Design review of a minibinder against UspA

The target was universal stress protein UspA from Photobacterium.

Target sequence: MFSKIMVPVDLRHEEQLTKSLDVVAKLAKVYGSKVVFVGVSLAAPTEISRNPEEYKAKLALFTQEQSDLHNIDAESHPIFSVDPTADLNKKLLDAIDEIGADLILMATHIPNVSDYIFANHGNYISDHADISVFLVRG

Starting binder: GLEELKEKLKALVEKYSKFFSPKNKEILYNLADIYAEIGEEEGESEEETIEEFEEVAIDNAELREKNNQ

All structures and binding effects described here came from computation rather than measurement.

The first trial changed binder asparagine 60 to aspartate. Asn60, in helix 3, lay against target Phe134 and hydrogen-bonded to the backbone of Leu135. Predicted binding was reduced. Aspartate kept both contacts, while binder Leu63 gained target Arg137 and binder Leu31 lost target Lys26. A charge was probably less suited than a neutral amide to sitting against this strand.

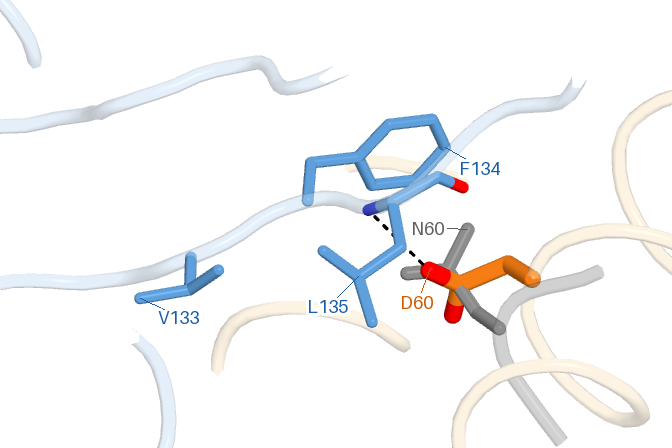
Asparagine 60 to aspartate, with the old side chain gray, the new one orange, and target Val133, Phe134 and Leu135 blue. Only one of the repeated predictions is pictured each time, with dashes for its possible hydrogen bonds; only those that persist from model to model count as bonds in the text.

The second trial changed leucine 31 to proline in binder helix 2, where the leucine touched target Lys26, Leu27 and Phe134. The variant ranked far worse and could not be placed reliably on the target. Proline lacks a backbone amide hydrogen, so it likely disturbed the helix as well as removing hydrophobic contact.

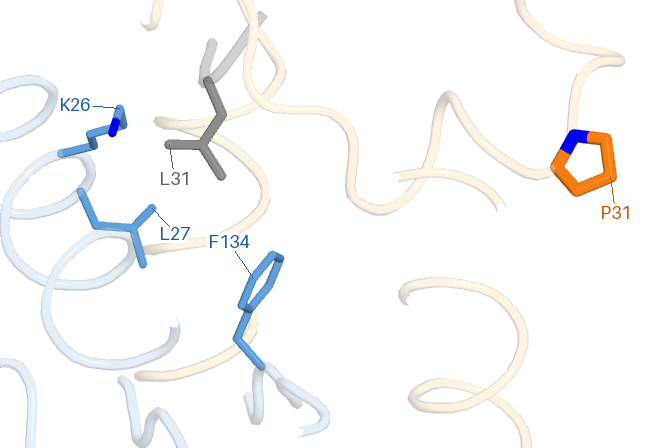
Leucine 31 to proline, overlaid on the earlier pose, with target Lys26, Leu27 and Phe134.

Next came leucine 28 to proline, a turn earlier in the same helix, at a residue that rested on target Phe134. Predicted affinity decreased sharply, and no dependable binding arrangement emerged. Losing the leucine's nonpolar contact and straining the helix could both have contributed.

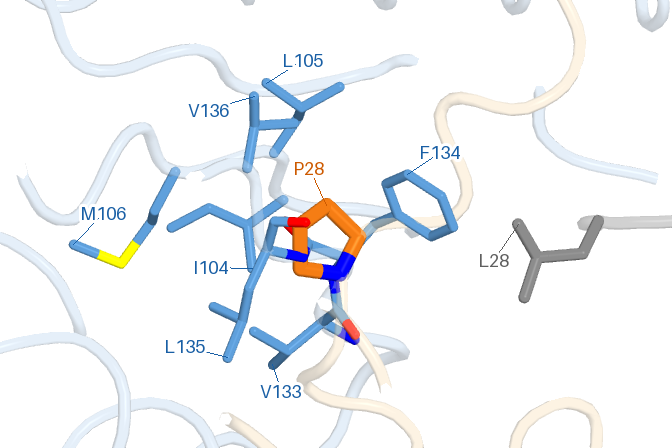
Leucine 28 to proline, overlaid on the earlier pose, with target Ile104 to Met106 and Val133 to Val136.

The fourth trial changed binder leucine 28 to lysine, again replacing a contact with target Phe134. This was predicted to be strongly deleterious, and the binder's placement was uncertain. Since lysine suits helices, the two mutations together suggested a need for a hydrophobic side chain beside the target's ring.

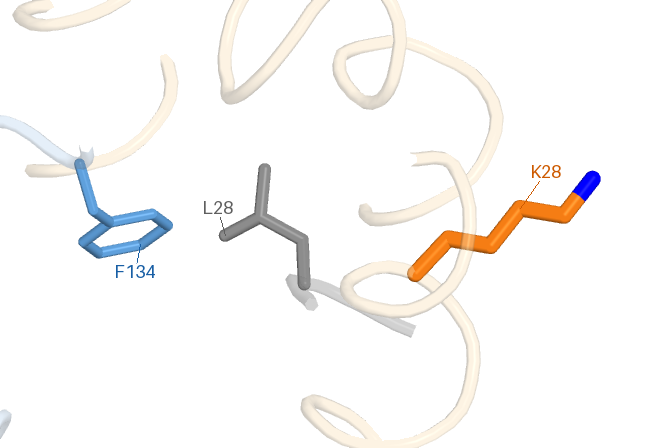
Leucine 28 to lysine, overlaid on the earlier pose, with target Phe134.

In binder helix 3, arginine 64 to isoleucine replaced a residue that hydrogen-bonded to the backbone of target Val133. Predicted binding was essentially unchanged, and the mutation was not kept. Isoleucine made no lasting target contact, which suggested that the arginine's bond contributed little.

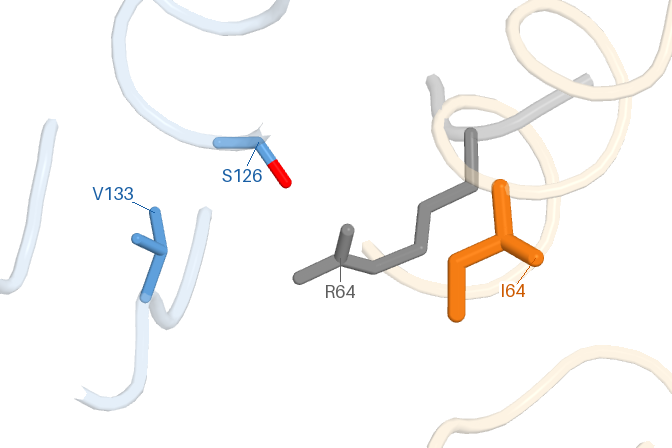
Arginine 64 to isoleucine, with target Ser126 and Val133.

The sixth trial changed isoleucine 27 to leucine in binder helix 2. Ile27 sat among target Phe2, Leu103 and Phe134. Predicted binding was greatly reduced, leaving no trustworthy model of the complex. The two side chains have the same size and differ in branching, so this hydrophobic patch appeared to select for shape.

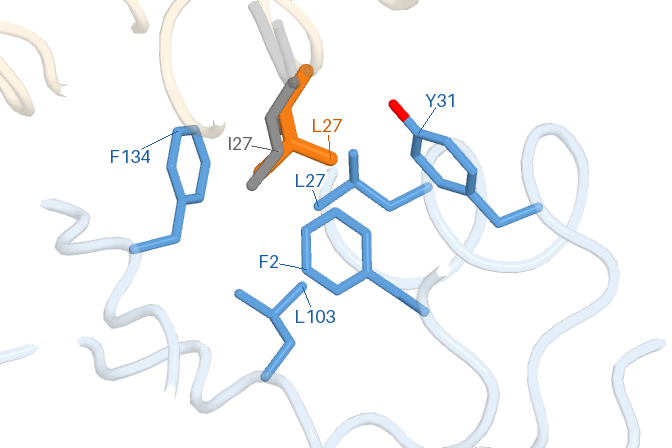
Isoleucine 27 to leucine, with target Phe2, Leu27, Tyr31, Leu103 and Phe134.

Leucine 31 to arginine returned to the binder residue touching target Lys26, Leu27 and Phe134. It ranked far worse, and its bound position was unresolved. A long cation probably suited neither the nonpolar surface nor the nearby lysine, and, like proline, it took away the leucine's packing.

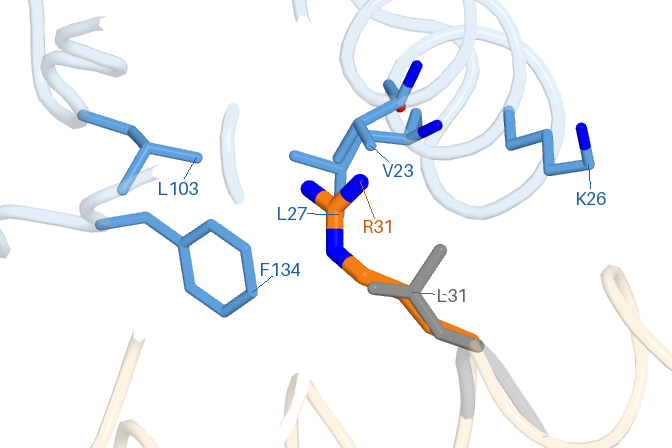
Leucine 31 to arginine, overlaid on the earlier pose, with target Val23, Lys26, Leu27, Leu103 and Phe134.

The eighth trial changed binder asparagine 60 to methionine, replacing the amide that met target Phe134 and the Leu135 backbone. Predicted affinity decreased steeply, and no reliable complex was obtained. Methionine is longer and a poor hydrogen-bond partner, so it presumably could not engage the strand as asparagine had.

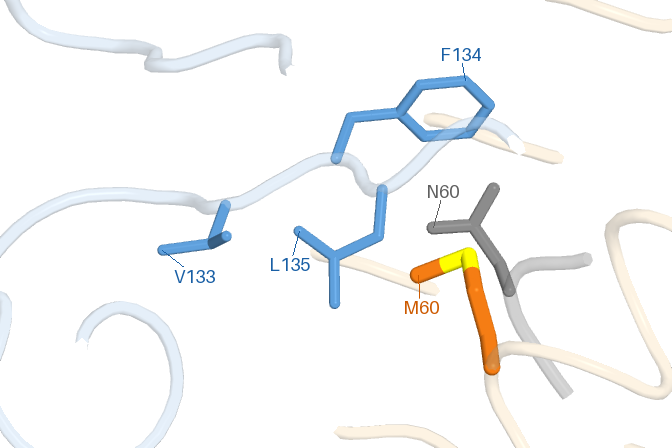
Asparagine 60 to methionine, with target Val133, Phe134 and Leu135.

Aspartate 33 to asparagine altered a residue of binder helix 2 that had no consistent target contact. Predicted binding was improved, and this variant became the working design. Asn33 also stayed clear of the target, although binder Leu63 gained contact with target Arg137. The mutation removed a negative charge, but the contacts did not explain its benefit.

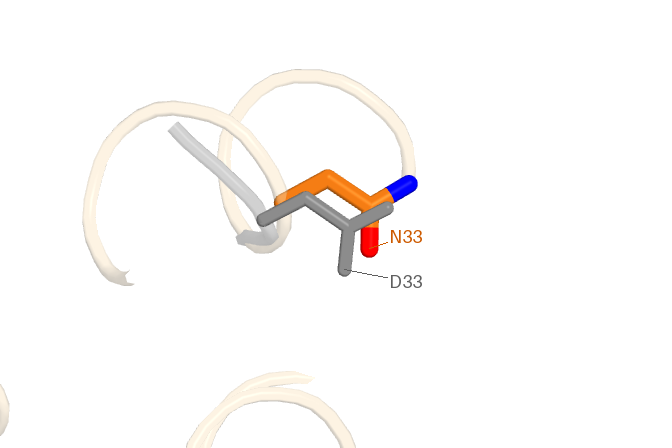
Aspartate 33 to asparagine, with no target residue near enough to be drawn.

The tenth trial changed leucine 63 to glutamate in binder helix 3, where the leucine lay across target Leu135, Val136 and Arg137. The mutation was predicted to be highly deleterious. Glutamate still touched target Leu135, and formed a hydrogen bond to Thr108 and a salt bridge with Arg137. These apparently did not repay the lost hydrophobic packing and the cost of stripping water from a carboxylate.

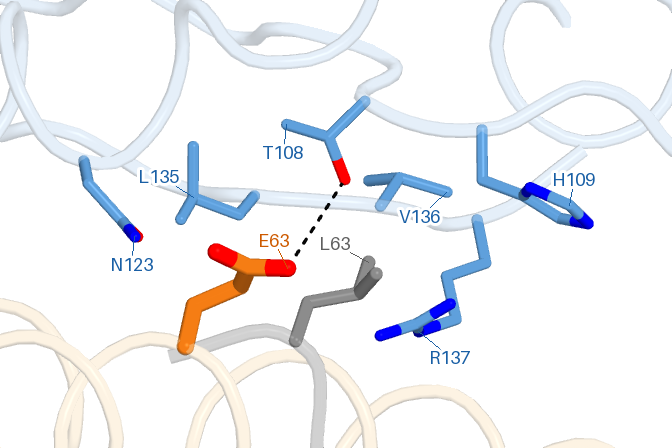
Leucine 63 to glutamate, with target Thr108, Leu135, Val136 and Arg137.

Isoleucine 38 to valine shortened a side chain in binder helix 2 that touched target Lys26. It was predicted to be neutral and was not carried forward. Valine kept that contact and binder Ile34 gained target Lys29, so the extra carbon seemed dispensable in this pose.

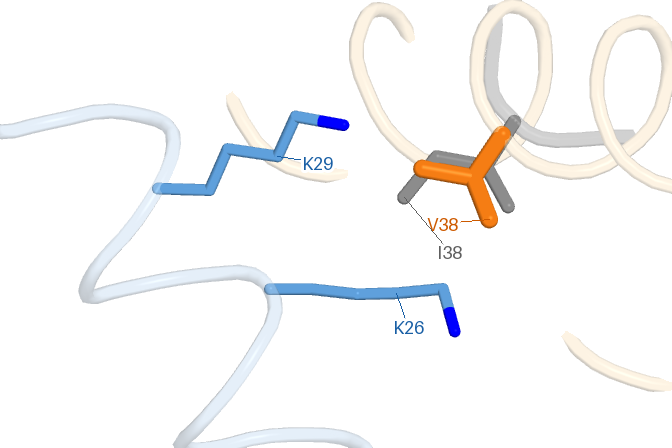
Isoleucine 38 to valine, with target Lys26 and Lys29.

The twelfth trial repeated asparagine 60 to methionine, now in a binder carrying Asn33. Asn60 still contacted target Phe134 and the Leu135 backbone. The variant again ranked far worse and lacked a credible bound structure, consistent with a need for the short polar side chain.

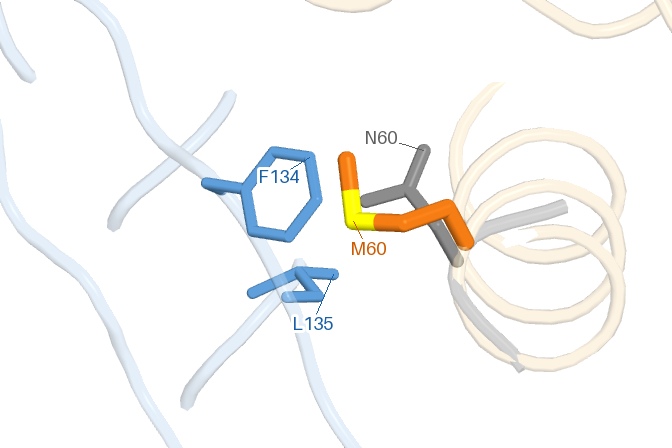
Asparagine 60 to methionine, overlaid on the earlier pose, with target Phe134 and Leu135.

The next mutation was glutamate 26 to aspartate in binder helix 2, where the glutamate only grazed target Tyr31. Predicted affinity increased greatly, and the mutation joined the working design. Asp26 touched target Met1 and formed hydrogen bonds with Tyr31, one involving backbone. The pose shifted, bringing binder Lys23 against target Met1 and giving binder Ile27 packing and a backbone hydrogen bond with target Tyr31. Binder Asn30, Ile34 and Tyr35 lost their packing against target Tyr31, Val30 and Lys26, respectively. The shorter acid probably let the helix settle more favorably against the target tyrosine.

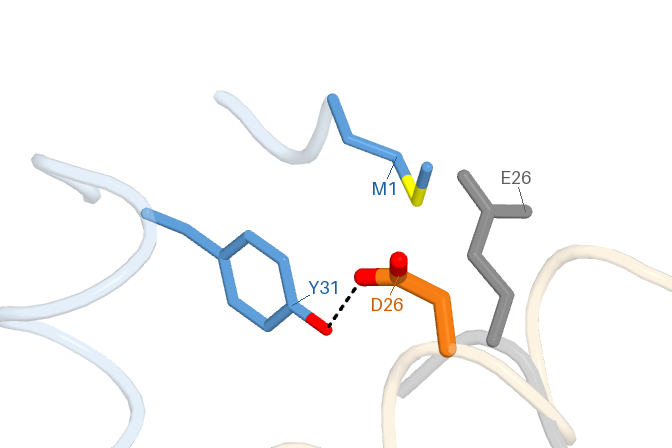
Glutamate 26 to aspartate, with target Met1 and Tyr31.

The fourteenth trial revisited binder isoleucine 38 to valine. In the shifted pose, Ile38 contacted target Asp22, Val23 and Lys26. Predicted binding was greatly reduced. Valine touched only target Lys19, while binder Asp26 lost target Met1 and binder Asn67 lost target Ser126. The previously neutral mutation likely mattered now because the isoleucine had become more closely fitted to the target helix.

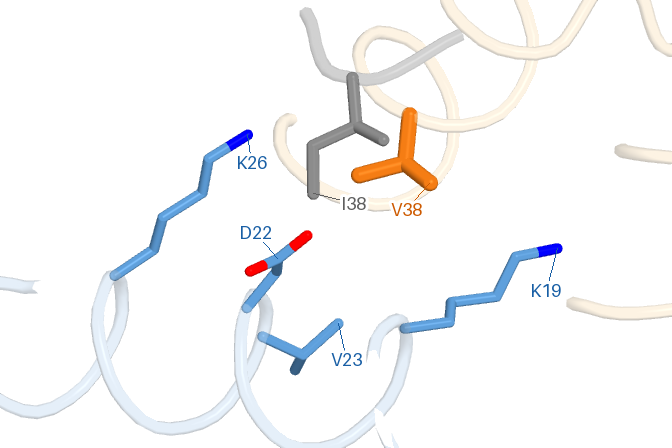
Isoleucine 38 to valine, with target Lys19, Asp22, Val23 and Lys26.

Asparagine 60 to phenylalanine followed. Binder Asn60 by then lay against both target Phe134 and Leu135, retaining its bond to the latter's backbone. The variant ranked far worse and had no well-defined placement. The ring could not supply that hydrogen bond and was probably too bulky.

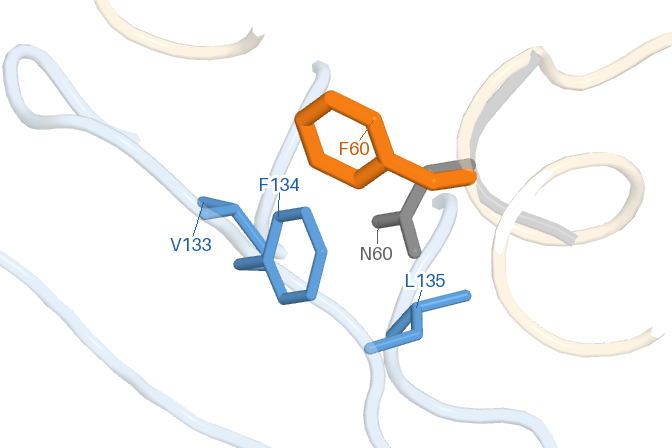
Asparagine 60 to phenylalanine, overlaid on the earlier pose, with target Val133, Phe134 and Leu135.

The sixteenth trial changed binder asparagine 60 to glutamine, lengthening the side chain beside target Phe134 and Leu135. Predicted affinity decreased by a large margin. Glutamine retained the Phe134 contact and the backbone bond, but the binder moved. Its Leu31 and Tyr35 gained target Lys26 and its Ile34 gained target Val30, while its Lys23 and Asp26 left target Met1, and Asp26 lost a hydrogen bond to target Tyr31. The extra length seemed to preserve the local bond at the expense of the wider fit.

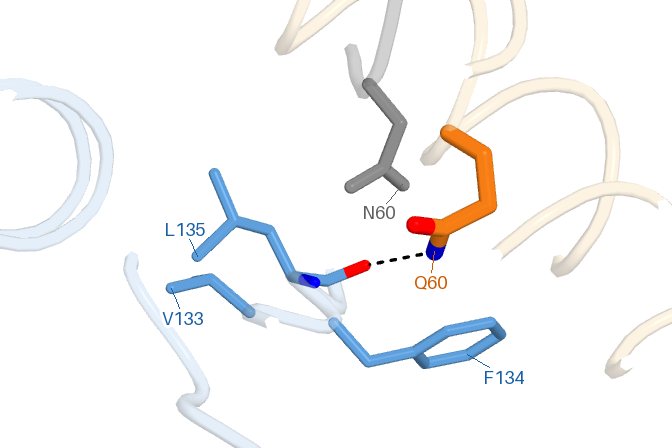
Asparagine 60 to glutamine, with target Val133, Phe134 and Leu135.

Glutamate 42 to tyrosine changed a residue late in binder helix 2 that just brushed target Lys19. This was predicted to be beneficial and entered the working design. Tyr42 lay against that lysine and hydrogen-bonded to target Asp22. Binder Phe20 reached target Phe134, binder Asn24 bonded to target Ser132, and binder Glu41 formed a salt bridge with target Lys26, although binder Ile27 lost its backbone bond to target Tyr31. Tyrosine plausibly suited the site by offering a ring to the lysine's carbon chain and a hydroxyl to the acid.

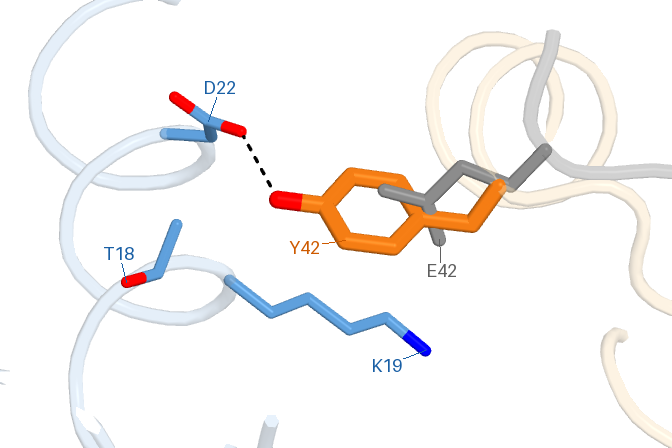
Glutamate 42 to tyrosine, with target Thr18, Lys19 and Asp22.

The eighteenth trial changed lysine 23 to valine, early in binder helix 2, where the lysine leaned on target Phe2. Predicted binding was about the same, and lysine was retained. Valine only skimmed target Met1 and Phe2, and binder Phe20 and Ile27 lost target Phe134 and Leu103, respectively. Those particular contacts therefore seemed to count for little.

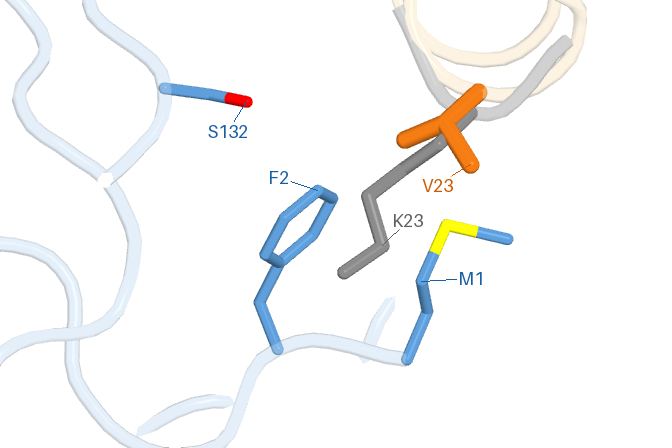
Lysine 23 to valine, with target Met1, Phe2 and Ser132.

The best design combined aspartate 33 to asparagine, glutamate 26 to aspartate and glutamate 42 to tyrosine. It ranked far better than the start, and its interface was predicted with confidence.

Final binder: GLEELKEKLKALVEKYSKFFSPKNKDILYNLANIYAEIGEEYGESEEETIEEFEEVAIDNAELREKNNQ

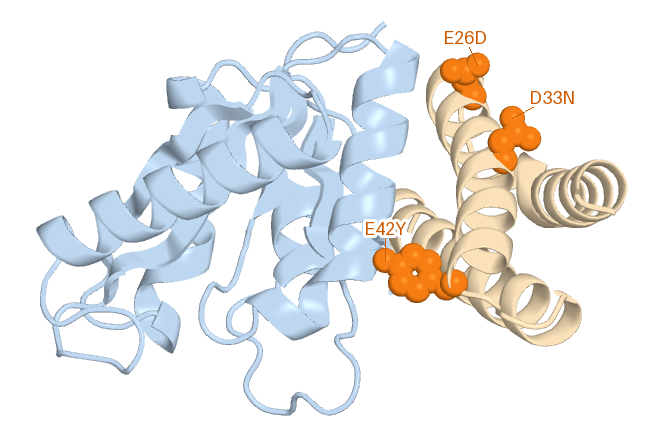
The final complex, with the target pale blue, the binder pale orange and the side chains that differed from the start as orange spheres.

Overall, the predictions favored a binder that covered the target's hydrophobic surface around Phe2, Leu27 and Phe134 with well-fitted aliphatic side chains. Binder Ile27, Leu28 and Leu31 supplied these, and even branching mattered at position 27. Along the target strand containing Leu135, they favored a short neutral amide at binder position 60, where asparagine outranked every replacement tried, and leucine over an acid at 63.

At the edges, the predictions preferred aspartate at binder position 26 against target Tyr31, tyrosine at 42 against target Lys19 and Asp22, and, once the pose had shifted, isoleucine over valine at 38. Binder Asn33 helped for unclear reasons, and positions 23 and 64 each tolerated the one substitution tried. The predictions argued against proline within helix 2, charges at binder positions 28, 31, 60 and 63, and side chains longer than asparagine at 60.